Substitutions in a minibinder against TPD1 protein homolog 1-like

The target was TPD1 protein homolog 1-like, from land plants: MDGSHGIPQFVVQIVNTCLAGCAPSEIHLSCGLFASAPLVNPTLFRRIRYDDCLVNNGKPIRYGDIIRFQYANSFMYPLKLKSAKFC

The starting design was a minibinder of 68 residues: GILISLRAPEGNEPGLLAVQSPSDEISAEAIDAILRRARARVRPRPGESPEERFDRVVRAFREELARQ

A model of the two together, with the target as the first chain:
């Protein structure tokens, strides 16, 4: 249902911008009180505590991979990098 | 609008780019095309830090997006 509940929906794409094939892992974003109904696939994105959302269940995002998910809420969350394990 | 969440790593570590868009404004395929064009515009410069290069990629992406 395209916007059927009157709630805006947003597509999020998270990409590795490293050209050398390095793959960041254990990626946490600052996400406030992130919430979505329906829930985002928790292996792709979930809030583990206040202002801390885990990307890709902590697994690496390899070069060429895109983590893509959609969420529904009344506004777009300001997602910012909180921490990650870089190569 | 499109929200870009980003972090340039120190040294040569990879950067991450998060792009958000309303689902009815622009398709995932269009974003992929914009990313490819933006990256193709940015060539390494002598003496450029990873942060400076990342900022140029983000700027190019925003310029390409504005053309949609």
């Amino acid at each position: 249902m395209d916007g059927s509940h009157g709630i805006p929906q947003f597509v999020v794409q998270i990409v590795n911008t490293c050209l050398a094939g390095c793959a960041p892992s254990e990626i946490h974003l600052s996400c406030g009180l992130f919430a979505s109904a329906p829930l985002v696939n928790p292996t792709l994105f979930r809030r583990i505590r206040y202002d801390d959302c885990l990307v890709n269940n902590g697994k690496p995002i390899r070069y060429g991979d895109i983590i893509r998910f959609q969420y529904a809420n009344s506004f777009m969350y300001p997602l910012k990098l909180k921490s990650a394990k870089f190569c | 609008g499109i929200l870009i969440s980003l972090r340039a790593p120190e040294g040569n570590e990879p950067g991450l780019l998060a792009v958000q868009s309303p689902s009815d404004e622009i398709s995932a395929e269009a974003i992929d095309a914009i990313l490819r064009r933006a990256r193709a515009r940015v060539r390494p410069r002598p003496g450029e830090s990873p942060e400076e290069r990342f900022d140029r990629v983000v700027r190019a992406f925003r310029e390409e997006l504005a053309r949609q």

The site lay along an exposed target strand. The binder's second strand and its flanking loops, from G15 to S23, ran beside it and made backbone hydrogen bonds with target Q9, V11, Q13, V15 and T17. On one face of this pairing, binder side chains reached toward target I27, Y71, M76 and L81. On the other, the binder's first helix met target Q13, V15 and R68.

All structures and binding outcomes here were predictions drawn from a modelled interface, and none was measured. Each design was made from the running best and compared with it, beginning with the starting design.

Design 1. Q20R came out behind in the prediction. On the binder's second strand, Q20 had rested against target V12, Y71, M76 and L79, with hydrogen bonds to Y71 and the backbone of Y77. With arginine, the binder could not be placed reliably. A longer, charged side chain probably suited neither this largely nonpolar pocket nor the hydrogen bonding available to a neutral amide.

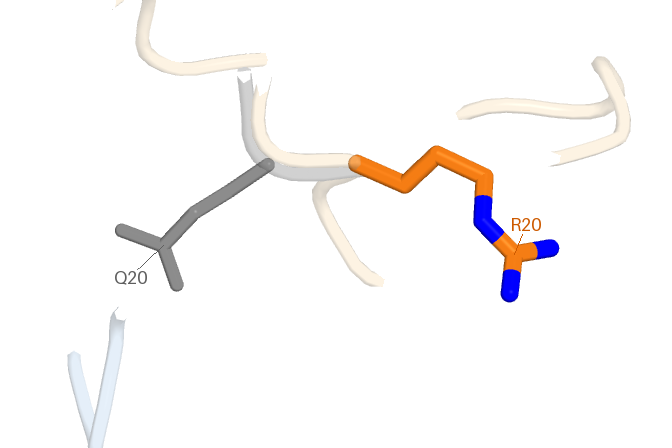
Q20R, with the old binder laid onto the new pose and no target residue near enough to draw; close-ups show the old side chain in gray, the new in orange and target residues in blue. Only one of the repeated predictions is pictured each time, with dashes for its possible hydrogen bonds; the text follows the consensus of the predictions, so the two can differ.

Design 2. E13R finished level with the running best and was not kept. The binder's loop glutamate had only grazed target F86 and C87, and arginine grazed F86 alone, while binder Q20 lost its contact with target L79. Reversing the charge seemed to matter little at so peripheral a position.

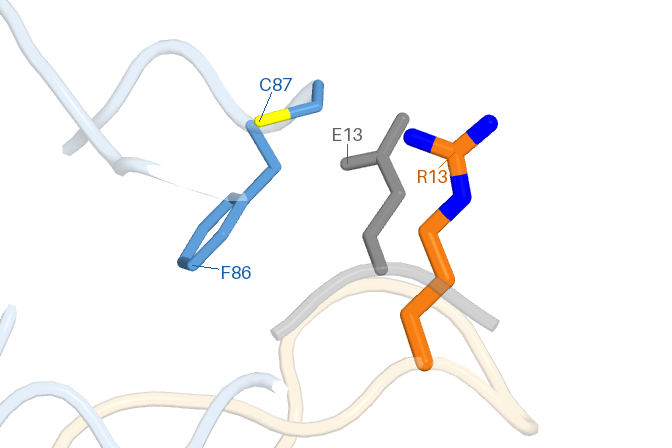
E13R, with target F86 and C87.

Design 3. The prediction put I31E behind. Isoleucine on the binder's first helix had leaned on target Q13, and the glutamate variant had no dependable bound arrangement. A charge was probably costly to shield from water where the helix covered the paired strands.

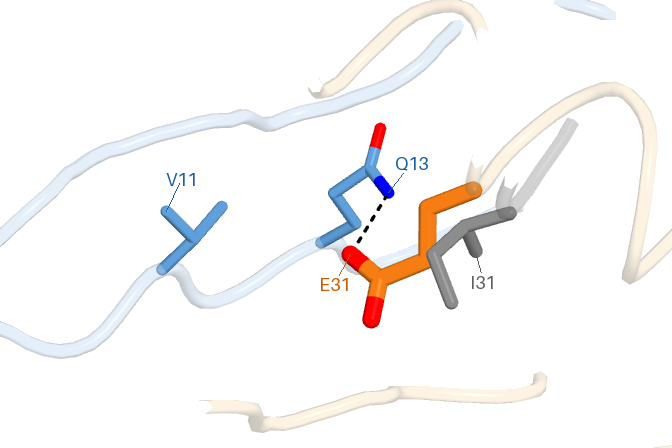
I31E, with target V11 and Q13.

Design 4. G15E/A28L came out behind the running best. Binder G15 had hydrogen-bonded through its backbone to target T17, while binder A28, on the first helix, had lightly brushed target Q13 and R68. The new complex was too uncertain to interpret. Losing glycine's backbone freedom or crowding the helix could each have hurt, but the two effects were not separated.

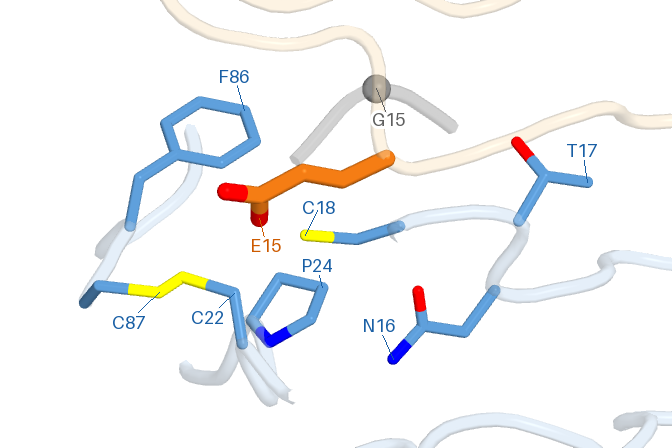
G15E, with target N16, T17, C18, C22, P24, F86 and C87.

Design 5. With L17M, the design fell behind in the prediction. Binder L17 had belonged to the strand pairing, bonded backbone to backbone with target V15, and the methionine variant gave no trustworthy placement. Methionine offers the same backbone groups, so the loss may have reflected its more flexible, unbranched side chain.

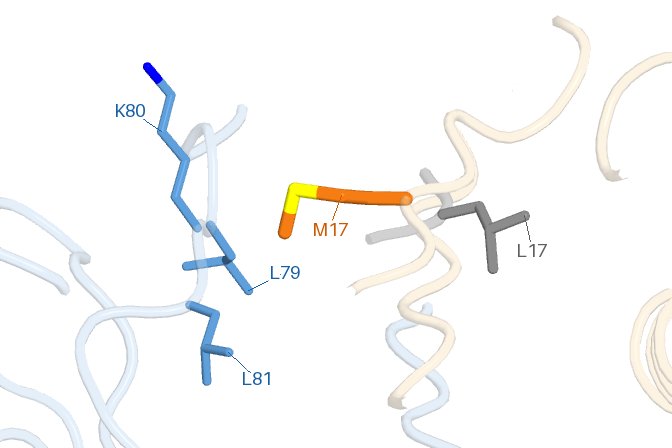
L17M, with the old binder laid onto the new pose and target L79, K80 and L81 drawn.

Design 6. P14V came out ahead in the prediction and became the running best. In the loop before the binder's second strand, proline had scarcely reached target C18. Valine settled against target C22 and F86, although binder Q20 lost contact with target L79. A branched nonpolar side chain on a less constrained backbone plausibly fitted this hydrophobic patch better.

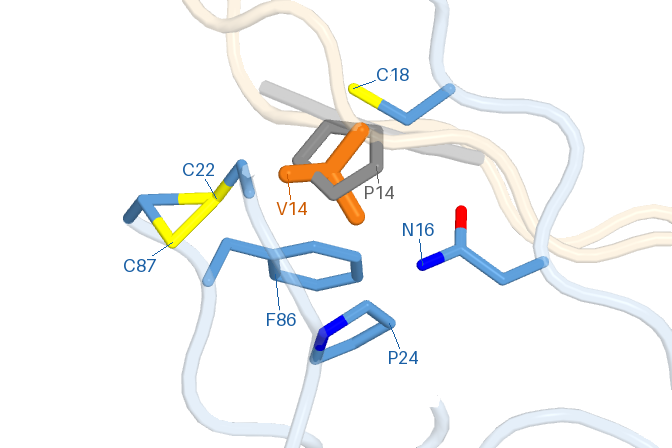
P14V, with target N16, C18, C22, P24, F86 and C87.

Design 7. E13D/R39L finished far ahead, and both substitutions were carried forward. Binder position 13 had no lasting target contact before or after. On the first helix, R39 had skimmed target V15, N16, T17, Y63 and G64, whereas leucine packed against T17. Binder L17 also gained packing on target V15, binder A28 on target V11, and binder D32 a hydrogen bond to target Q13, while binder Q20 stopped packing on target Y71. A compact nonpolar residue may have let the helix sit closer, though neither substitution was tested alone.

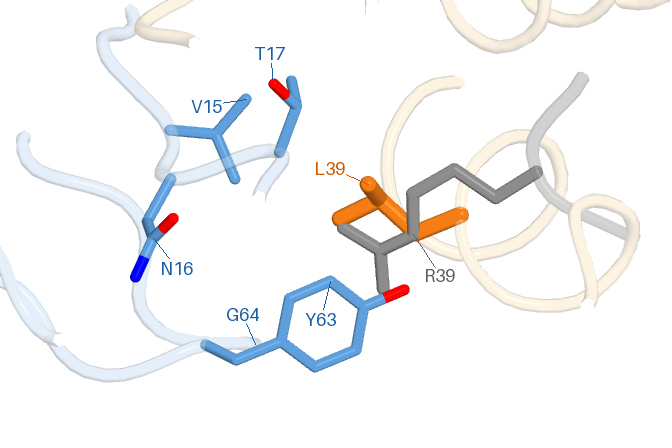
R39L, with target V15, N16, T17, Y63 and G64.

Design 8. The prediction placed N12R/A18P far behind. Binder N12, in the loop, had held no stable target contact, and binder A18 had only brushed target Q13 and I14. No reliable complex emerged for the variant. Proline lacks a backbone NH and tends to distort strands, so its arrival within the pairing strand was the likelier cause, although N12R could have contributed.

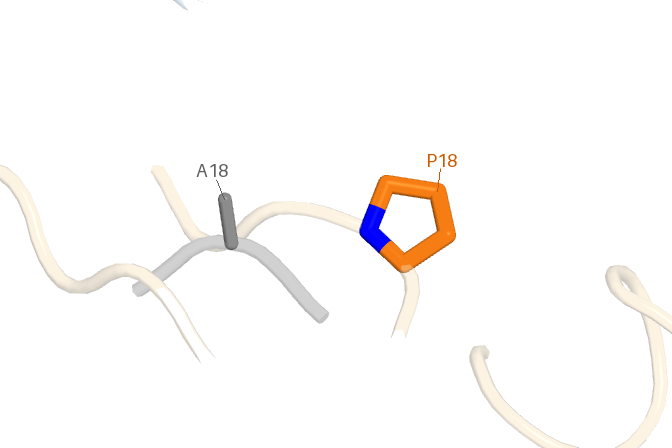
A18P, with the old binder laid onto the new pose and no target residue near enough to draw.

Design 9. L39F came out far behind the running best. Leucine on the binder's first helix had packed on target T17, and phenylalanine reached target V15 and G64 as well. However, binder L17 lost its packing on target V15, and binder A28 lost its packing on target R68. The larger ring may have propped the helix away, making local contacts at the expense of the wider fit.

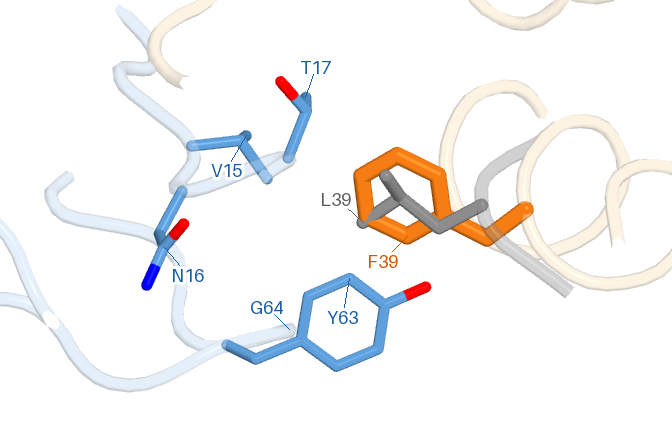
L39F, with target V15, N16, T17, Y63 and G64.

Design 10. L3Y left the prediction about even, so leucine stayed. Both residues, on the binder's first strand, lay against target M76. There appeared to be room for an aromatic ring, but neither the ring nor its hydroxyl found a new partner.

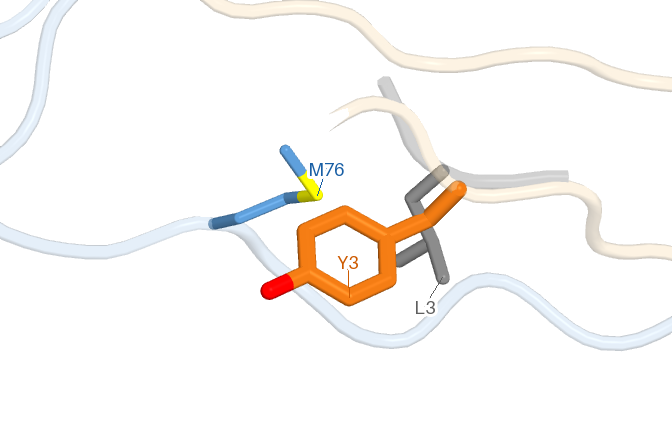
L3Y, with target M76.

Design 11. L16F ended up behind in the prediction. Leucine on the binder's second strand had rested on target P24 and I27, and phenylalanine kept both while adding target N16. The contacts alone did not explain the result, though a rigid ring might have strained the neighbouring strand pairing.

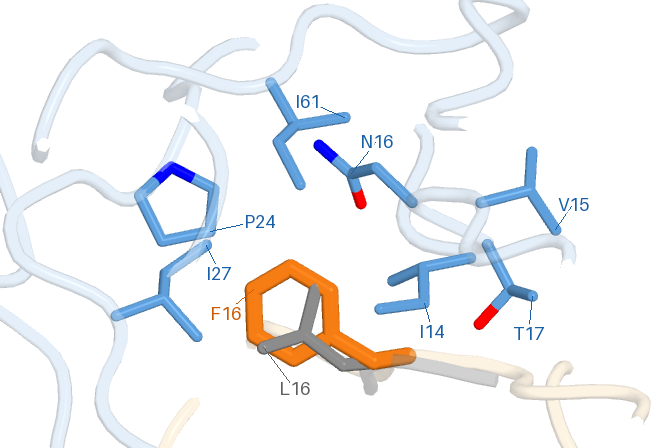
L16F, with target I14, V15, N16, T17, P24, I27 and I61.

Design 12. L16M/D32E also came out behind. Methionine retained target P24 and I27 and reached target L81. On the binder's first helix, glutamate kept aspartate's salt bridge with target R68 and its packing on target I66, but lost the hydrogen bond to target Q13 and the packing on R68. The shorter acid may have fitted better, although methionine could equally have been responsible.

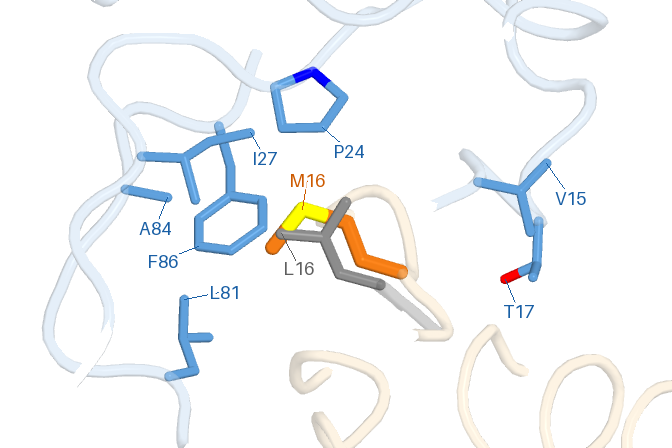
L16M, with target V15, T17, P24, I27, L81, A84 and F86.

Design 13. V14L drew level with the running best, and valine was retained. In that design the binder's loop valine had packed on target F86, and leucine touched both F86 and target C18. The patch seemed to accept either aliphatic side chain, with no predicted reward for the longer reach.

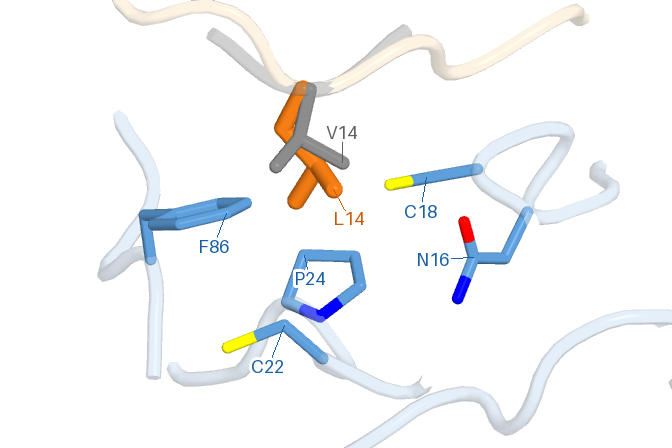
V14L, with target N16, C18, C22, P24 and F86.

Design 14. For S23N/R43L the prediction was essentially unchanged, and neither substitution was kept. Just past the binder's second strand, asparagine preserved serine's packing and backbone hydrogen bond with target Q9. Binder loop position 43 made no persistent target contact as either arginine or leucine. The unchanged contacts fitted the result, though opposing effects could have cancelled.

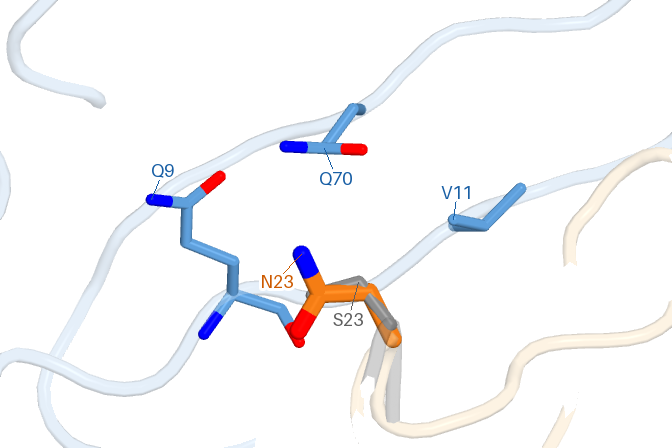
S23N, with target Q9, V11 and Q70.

Design 15. R43I came out ahead and joined the running best. Neither arginine nor isoleucine held a steady target contact from this binder loop, although binder N12 newly packed on target F86. Direct contacts therefore did not explain the gain. Isoleucine's branching near the backbone might have shaped the loop; hydrophobicity alone was a less convincing reason, since leucine had brought no gain alongside S23N.

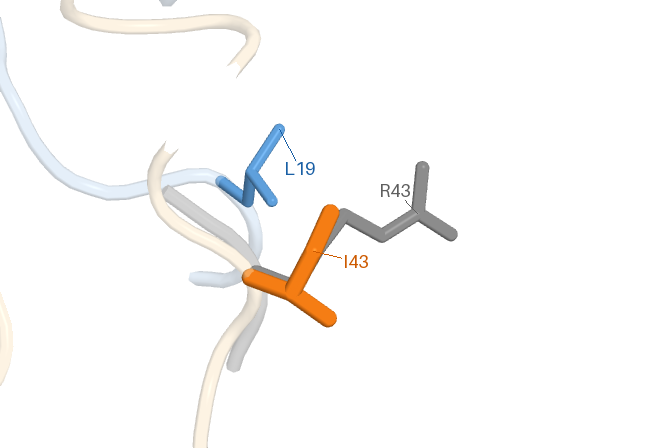
R43I, with target L19.

Design 16. L17T landed far behind in the prediction. Binder L17 had combined its backbone hydrogen bond to target V15 with packing on target V15 and T17, and the threonine variant could not be positioned with confidence. Threonine generally suits strands, but it is shorter and more polar. Together with L17M, this suggested that both leucine's shape and its nonpolar bulk mattered.

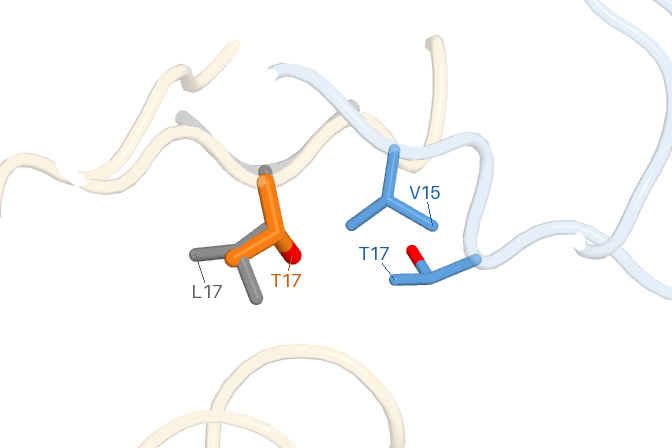
L17T, with target V15 and T17.

Design 17. The prediction ranked S5D behind the running best. Serine on the binder's first strand had hydrogen-bonded to the backbone of target L79. Aspartate kept no stable target contact, and binder V57 also lost its packing on target T17. Serine's hydroxyl may have acted as a hydrogen-bond donor, a role that a charged carboxylate cannot fill.

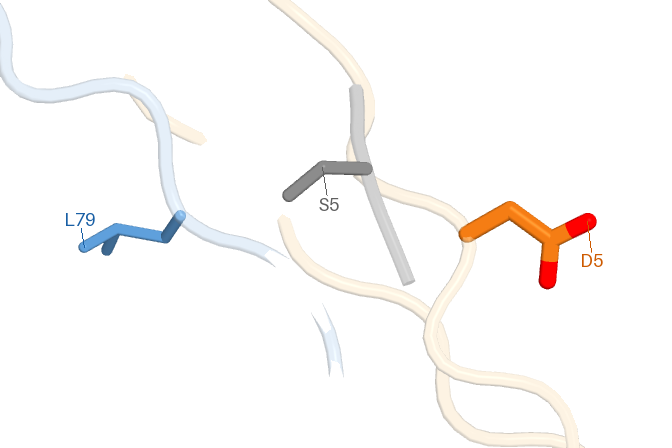
S5D, with target L79.

The overall best was design 15, which carried E13D/P14V/R39L/R43I and came out far ahead of the start in the prediction, with a confidently modelled interface. Its sequence was: GILISLRAPEGNDVGLLAVQSPSDEISAEAIDAILRRALARVIPRPGESPEERFDRVVRAFREELARQ

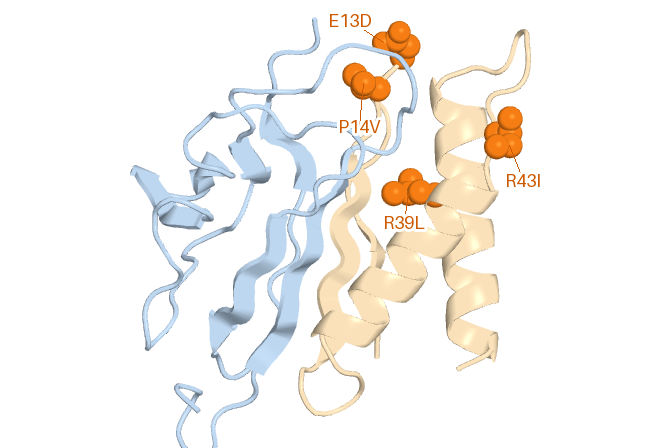
The whole final complex, with the target in pale blue, the binder in pale orange and the side chains that differ from the start as orange spheres.

Against this target, the predictions favored a binder strand paired along target Q9 to T17 through the backbones of binder G15, L17, V19, S21 and S23. On that strand they favored leucine at 16 against target P24 and I27, leucine at 17 against target V15 and T17, and glutamine at 20, hydrogen-bonded to target Y71 and the Y77 backbone. Nearby, they preferred serine at binder position 5 for the backbone of target L79, and valine or leucine at binder position 14 beside target F86.

On the binder's first helix, the favored arrangement had a nonpolar I31 over target Q13, D32 linking target Q13 and R68, and leucine at 39 on target T17. Isoleucine at binder position 43 helped for reasons that remained unclear, while binder positions 3 and 13 tolerated the alternatives tried.

The predictions disfavored arginine at binder position 20, acids at 5 and 31, phenylalanine at 16 and 39, methionine or threonine at 17, and probably proline within the pairing strand. Larger side chains that touched more of the target often came out behind, so predicted binding was best served by moderately sized nonpolar residues that left the strand pairing and the helix contacts intact.